# Fitting a helical minibinder to the strands of SecB

How do you cover a patch of oily side chains when charged ones are mixed in among them? That is the problem posed by this site on the preprotein translocase subunit SecB from Bacteroidota. Its strands present phenylalanines, isoleucine and valine alongside aspartates and lysine, and burying a charge without a partner is generally costly.

The target sequence: MIAVESKLKLISSDIFQSDISYKPKSDLSQRETIIKMRDLPVDIDFDIKTNKDGSLFVFSNVQINAHNDADFGYSIFVAGITVFTFAEGTDEDEKKSLIGSAVNISITNLRNYISNATSYYPLGSFSFHSIDMKALFEAKAGEKKEQQKKNGPVDQEFFDDEYKN

The starting binder, 86 residues long: MSKEFYKNIIVNAVYYLFRVYQKRGNMSPKELVRVLARFAERMVERSGDEDIEEFLEDLEELMENVDDDEEIAEELKEIVEEFLEK

Here is the predicted structure of the unmutated complex.
């Protein structure tokens, strides 16, 4: 079967930052450590920018066991961008449905990167579990409504000035 | 891809990384400059854009010549503002 090209065109995918480390713990075997790692929360966030030129930017990050007092296993923070465009003739309803695919592709790229990068570390390749994408989008939508209630329309200034705020 | 396309990627990457920097609270201004420089270098490679190349050179110079976090943050703001005006 020959695949049909998507109306969502993948242009590029890049990693901004990758902070991966291993913290051994003497009272855990490697197998025990991996089992505990699989049960840890996977913290995912993303931002979407739709542009006047028709391009779509998806920024995403994944954090697993990334808190300052983590004392075992892998500590993982990875952030990146995936850039898309839409094929000519894609209507607005199609674009909205394809944004979900864009975010999923972005998260999958981070999962694959983490799996590849950790293959060189003592516990071996680590891949975080599959994600309930519907729940993720619902959680993100709730965050935006709360942010809009608190802040209203937001100026895009790069740096806060404590004196001038 | 147009030159505006790659510039727009850089602009939005700056906004995003700034939010990441604020959320984490433990990324130094020098680390932020380093991340931006690596990303800008990739965009220069893909685009050949002279404005992005100048932005990259300014970031590299900042990393080499300044060690004080407050001074780095101030100069980074100026470099970004200059880039956005192009």
């Amino acid at each position: 079967m020959i695949a049909v090209e998507s109306k969502l065109k993948l242009i590029s995918s890049d990693i901004f930052q990758s902070d991966i480390s291993y913290k051994p713990k003497s009272d855990l075997s490697q197998r025990e450590t991996i089992i505990k790692m699989r049960d840890l929360p996977v913290d995912i966030d993303f931002d979407i920018k739709t542009n006047k030129d028709g391009s779509l930017f998806v920024f995403s990050n994944v954090q697993i066991n990334a808190h300052n007092d983590a004392d075992f296993g892998y500590s993982i923070f990875v952030a990146g961008i995936t850039v898309f465009t839409f094929a000519e003739g894609t209507d607005e309803d199609e674009k909205k449905s394809l944004i979900g695919s864009a975010v999923n592709i972005s998260i999958t790229n981070l999962r694959n990167y983490i799996s590849n990068a950790t293959s060189y570390y003592p516990l071996g390749s680590f891949s975080f579990h599959s994600i309930d994408m519907k729940a993720l989008f619902e959680a993100k939508a709730g965050e935006k409504k709360e942010q809009q209630k608190k802040n209203g329309p937001v100026d895009q200034e790069f740096f806060d000035d404590e004196y001038k705020n | 891809m147009s030159k505006e396309f790659y510039k727009n990627i850089i602009v939005n990457a700056v906004y995003y990384l700034f939010r990441v920097y604020q959320k984490r609270g433990n990324m130094s201004p020098k680390e932020l400059v380093r991340v931006l420089a690596r990303f800008a270098e990739r965009m220069v490679e893909r685009s050949g854009d002279e404005d992005i190349e100048e932005f990259l050179e300014d970031l590299e110079e900042l990393m080499e010549n300044v060690d004080d976090d407050e001074e780095i943050a101030e100069e980074l703001k100026e470099i970004v503002e200059e880039f956005l005006e192009k």

The binder meets the strands with helices 1 and 2. Each design changes binder residues in the running best, initially the starting sequence. All structures and shifts in binding here come from computation, not measurement.

## 1. N12D+A13P

What does N12D+A13P do to binding? It is predicted to impair it severely.

Both positions lie in helix 1, where N12 rests against the target's K49, F57 and F59, and A13 against its F16. The variant has no reliable docked arrangement. Proline disrupts helices, making it the likelier culprit, though the two changes are not separated.

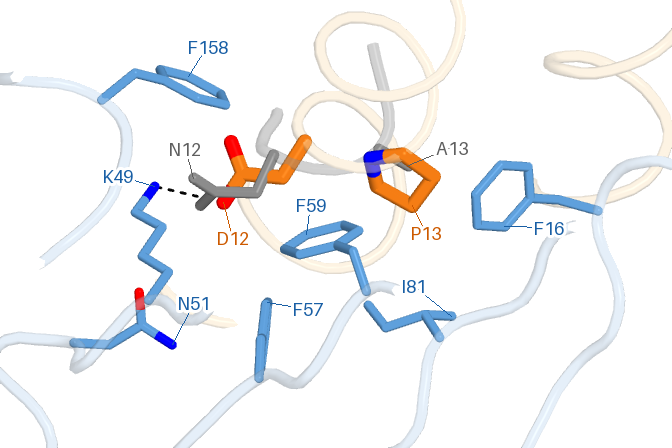
N12D+A13P near the target's F16, K49, F57 and F59, with old side chains gray, new ones orange and target residues blue. Dashes in these pictures mark polar contacts in a single prediction; the text counts only contacts that most of the models share.

## 2. R19L+N26S

Does R19L+N26S gain or lose affinity? It loses predicted affinity.

R19 in helix 1 forms a salt bridge with the target's D47, while N26, in a loop, only grazes its N68. No convincing complex emerges for the variant. Leucine cannot pair with an aspartate, which plausibly matters more than the loop change.

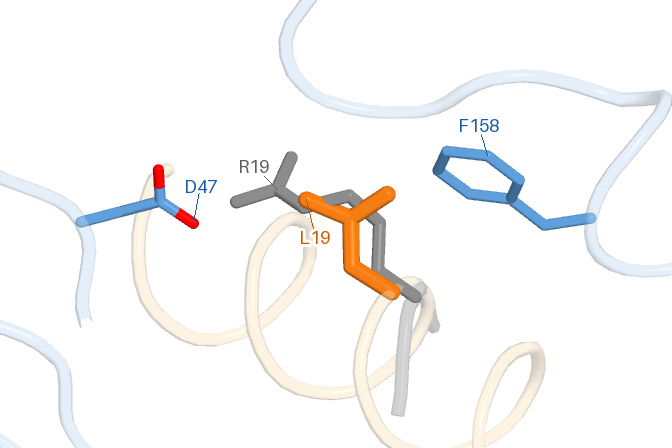
R19L with the target's D47 and F158.

## 3. I9R+L84F

Is I9R+L84F at least as good as the running best? No, it is predicted to fall far short.

I9 in helix 1 nestles against the target's F57 and V83, whereas L84 in helix 4 has no lasting contact. The variant's placement is uncertain, perhaps because arginine brings a charge into an oily spot.

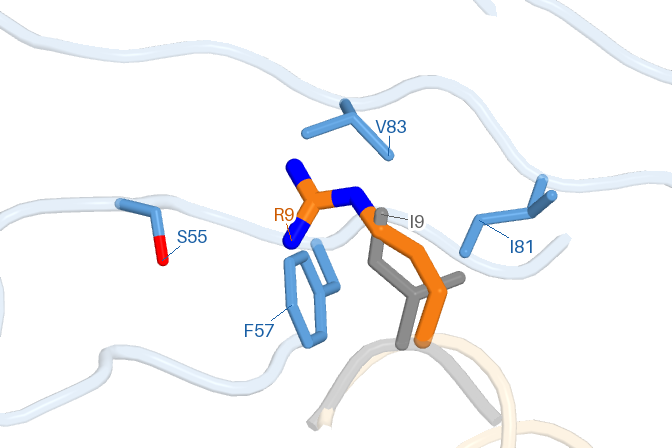
I9R laid onto the earlier design's pose, with the target's S55, F57, I81 and V83.

## 4. L17F+K23E

How does L17F+K23E affect binding? It weakens the modelled binding.

In helix 1, L17 touches the target's F16 and K23 pairs with its D45. The variant does not dock convincingly. Glutamate could turn that attraction into repulsion, and the larger ring at 17 could crowd the interface.

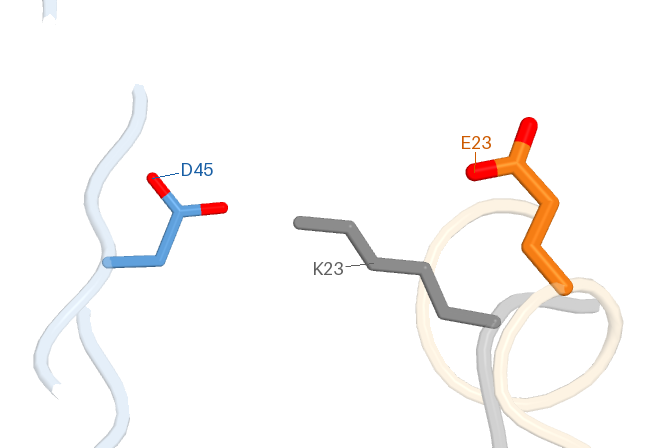
K23E beside the target's D45.

## 5. N8D+E85R

Does affinity rise or fall with N8D+E85R? Computed affinity rises sharply, and this becomes the running best.

N8 in helix 1 hydrogen-bonds to the target's N51 and lies against its F57. D8 keeps both contacts and adds packing against N51. Its negative charge may also suit the target's nearby K52. Position 85 in helix 4 makes no persistent contact before or after, although its charge reversal could contribute.

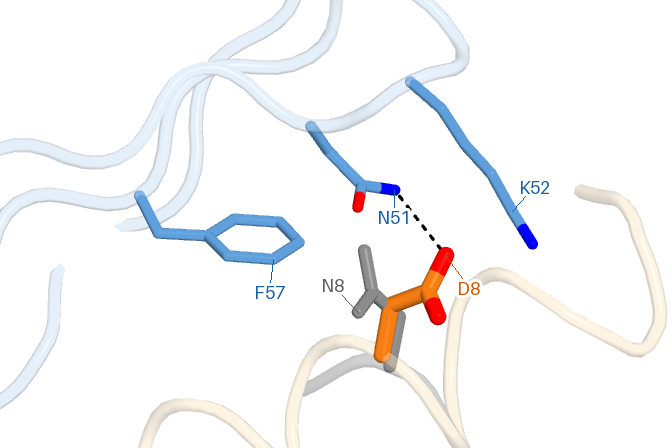
N8D with the target's N51, K52 and F57.

## 6. E4K+R19N

Does E4K+R19N clear the bar set by the running best? No, it misses by a wide predicted margin.

The changes remove two helix 1 salt bridges, from E4 to the target's K52 and from R19 to its D47. No trustworthy bound structure results. Lysine at 4 may repel K52, while asparagine is short and has no charge to offer D47.

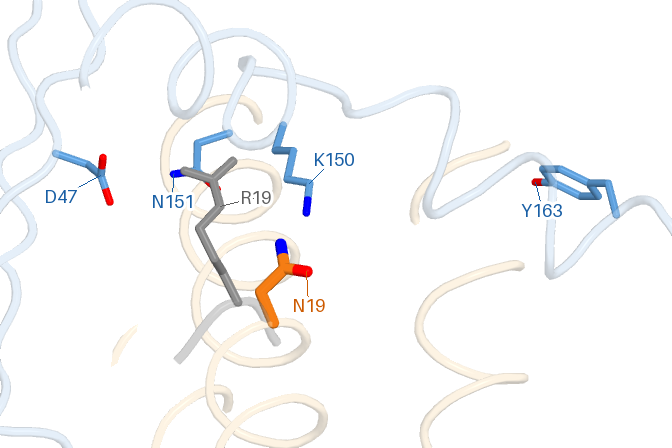
R19N with the target's D47, K150, N151 and Y163.

## 7. V35F+V80L

What happens to binding with V35F+V80L? It is expected to suffer badly.

V35 in helix 2 sits against the target's F16 and Q17, and V80 in helix 4 against its F158 and F159. With both enlarged, the binder finds no dependable position. Crowding at the interface or within the binder is a possible cause.

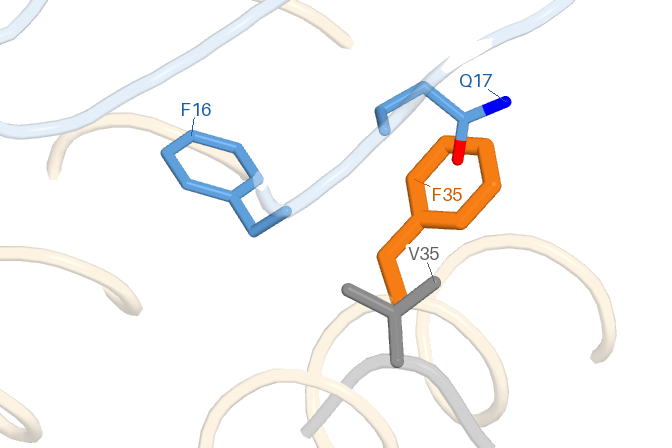
V35F beside the target's F16 and Q17.

## 8. N12E+Y15K

Is affinity gained or lost with N12E+Y15K? The prediction is a gain, making this the running best.

In helix 1, E12 keeps the asparagine's contacts with the target's K49, F57 and F59. K15 reaches the target's F159, where the tyrosine had no regular partner. Meanwhile, binder Y16 loses a hydrogen bond to the backbone of target N61, and binder V80 leaves target F158.

Glutamate may complement K49, though no salt bridge appears. Its greater length and helix preference could distinguish it from the aspartate in design 1, but that one came with a proline.

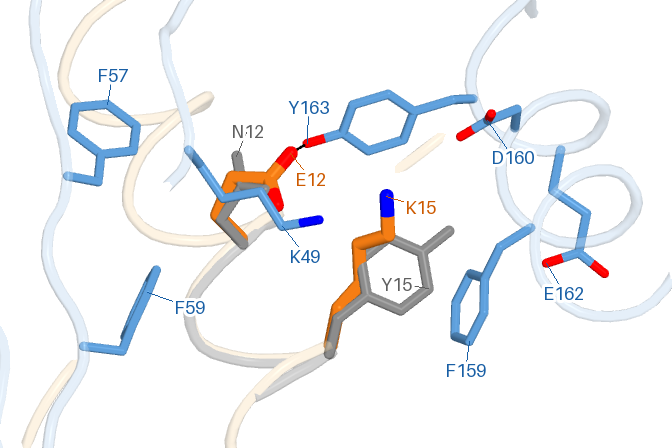
N12E+Y15K with target residues including K49, F57, F59 and F159.

## 9. R24D+R42W

Can R24D+R42W match the running best? No, its predicted binding is far weaker.

R24 in helix 1 pairs with the target's D19 and leans on its F77. R42 in helix 2 pairs with the target's D14 and hydrogen-bonds to the backbone of its I15. Neither replacement can form those salt bridges, which may be why the variant has no well-defined binding mode.

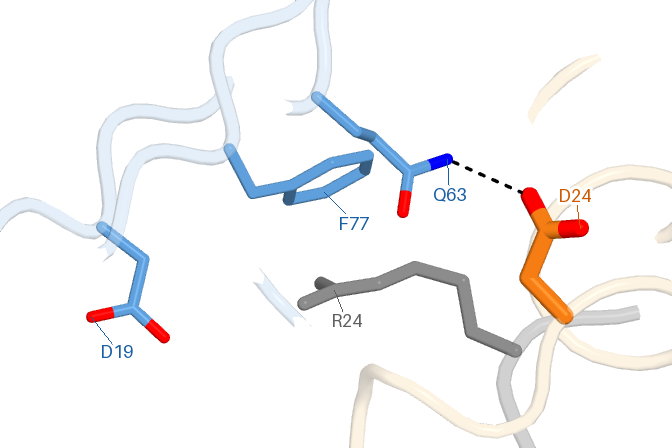
R24D with the target's D19, Q63 and F77.

## 10. I9T+L17V

What does I9T+L17V do to binding? It greatly impairs it in the prediction.

These helix 1 residues cover target rings, I9 on F57 and L17 on F16. The variant cannot be placed with confidence. Both replacements are smaller and less suited to a helix, so poorer packing and a less stable helix are both plausible.

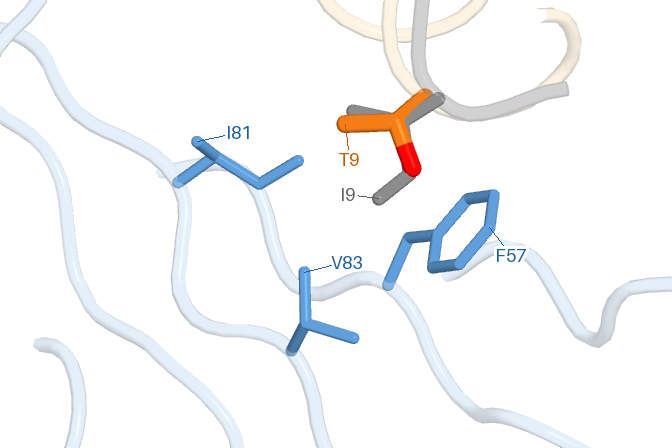
I9T laid onto the earlier design's pose, with the target's F57, I81 and V83.

## 11. A13V+Y21A

Does A13V+Y21A gain or lose affinity? Its modelled affinity drops.

In helix 1, V13 extends the alanine's contact with the target's F16 to F59 and I81, while position 21 stays clear of the target. Binder I9 and M27 pick up the target's V83 and Q17, respectively, but binder Y16 loses its hydrogen bond to the backbone of target S60. Valine may wedge the surfaces apart, or Y21 may support the binder's fold.

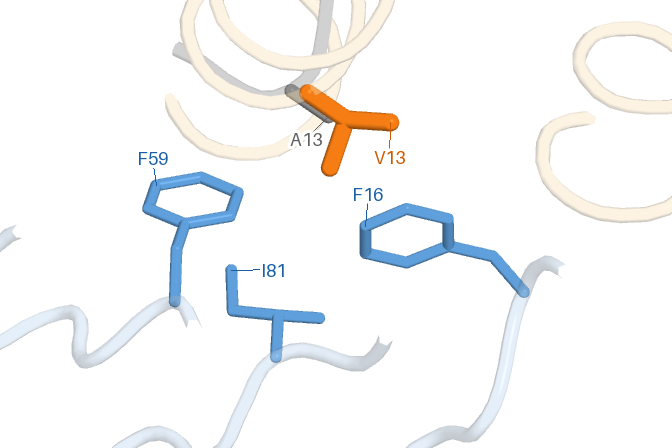
A13V with the target's F16, F59 and I81.

## 12. F5W+Y21Q

Is F5W+Y21Q as good as the running best? No, it is computed to be much worse.

Near the start of helix 1, W5 keeps the phenylalanine's contact with the target's V83 and adds its I11, which binder M1 now leaves. Q21 makes no stable contact. Binder R24 trades the target's D19 for D43, and binder Y16 again loses its bond to target S60.

Tryptophan's bulk may nudge the helix. However, this design and the previous one both remove Y21, so that could be a shared cause.

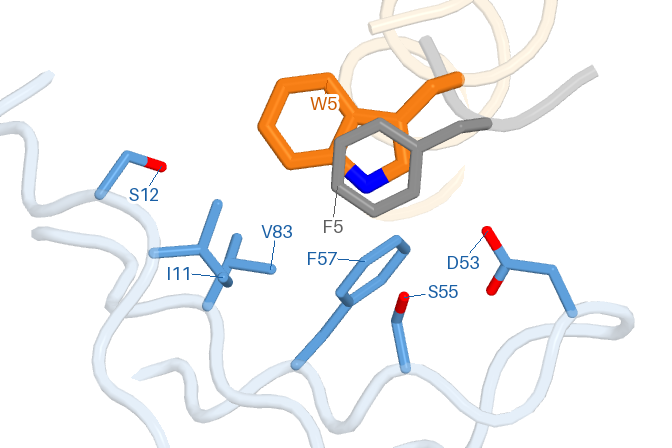
F5W with target residues including I11, F57 and V83.

## 13. A13S+V35I

How does A13S+V35I affect binding? It enhances predicted binding and becomes the running best.

S13 in helix 1 still touches the target's F16, and I35 in helix 2 still touches its F16 and Q17. Binder I9 gains target V83 and binder K15 gains target F158, while binder Y16 slips off target D47. These modest enlargements may fill space without the crowding suspected for valine at 13 or phenylalanine at 35. Neither can be credited alone.

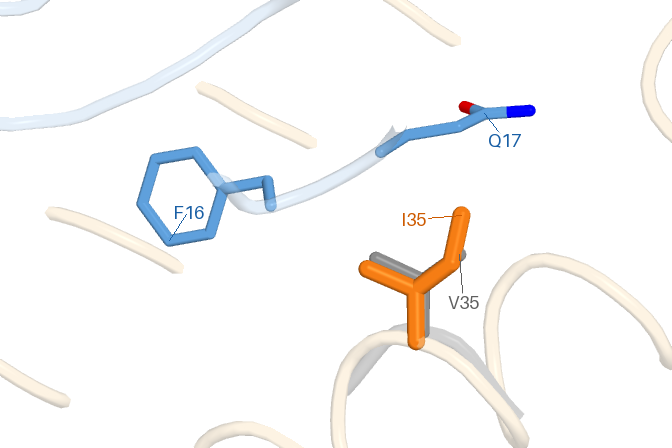
V35I beside the target's F16 and Q17.

## 14. D8F+R19A

Does affinity rise or fall with D8F+R19A? It is predicted to fall.

By now, D8 in helix 1 has a salt bridge to the target's K52 as well as its hydrogen bond to N51. F8 loses both and instead lies against the target's K49, T50, N51 and F57. A19, on the same helix, gives up the salt bridge to target D47.

The binder shifts, gaining hydrophobic contacts through F5 and I9 while losing others through I9, E12 and K15. The new packing apparently cannot repay the lost polar pairings.

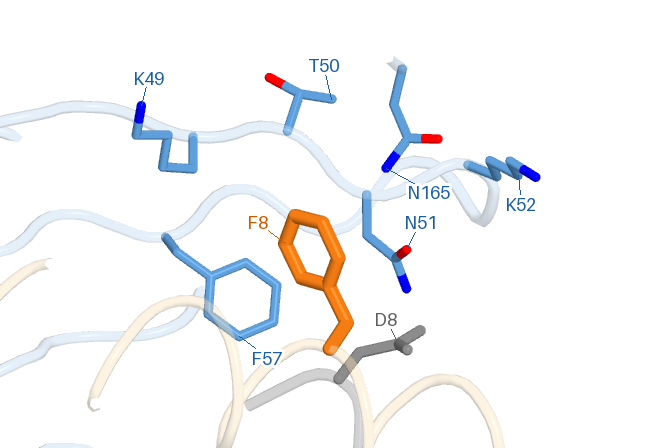
D8F with target residues including K49, T50, N51, K52 and F57.

## 15. E57N+D69N

Does E57N+D69N clear the bar? Yes, its predicted binding is about equal, though the running best stays in place.

Binder positions 57 in helix 3 and 69 in helix 4 have no sustained target contact before or after, which probably explains why neutralizing them matters little.

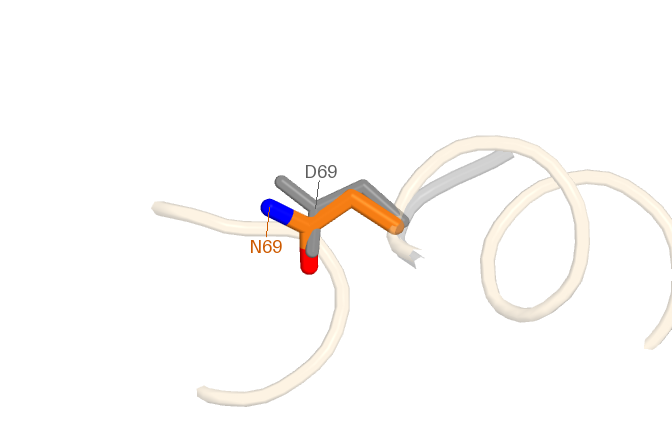
D69N, with no target residue close enough to be drawn.

## What this target wants

The best design is design 13, which carries N8D+N12E+A13S+Y15K+V35I+E85R. It has a confidently modelled interface and is predicted to bind far better than the start.

Its sequence: MSKEFYKDIIVESVKYLFRVYQKRGNMSPKELVRILARFAERMVERSGDEDIEEFLEDLEELMENVDDDEEIAEELKEIVEEFLRK

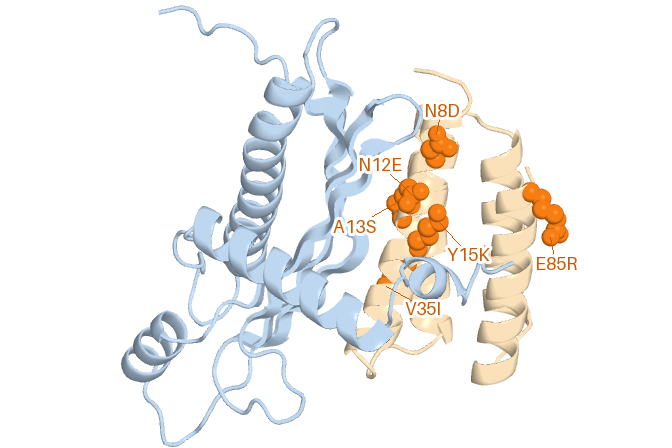
The final complex, with the target pale blue, the binder pale orange and side chains that differ from the start as orange spheres.

Since every change came paired with another, preferences at single positions are inferences.

The predictions favor a closely fitted hydrophobic center. Binder F5 covers the target's V83, and I9 covers its F57 and V83. A small S13, medium-sized L17 and I35, and aromatic Y16 and F39 surround the target's F16. Binder Y16 also hydrogen-bonds to the target's N61 and S60 backbone.

Around that center, they favor complementary charges: acidic residues at binder positions 8 and 12, near the target's K52 and K49, and arginines at 19 for its D47 and at 42 and 46 for its D14. Binder K15 and R24 offer long side chains to the target's F158 and F77.

The predictions argue against proline in helix 1, charged or smaller residues at binder position 9, larger rings at 5, 17 or 35, and removing salt bridges. Every design that replaces R19 or Y21 fares worse, even though Y21 has no steady partner on the target.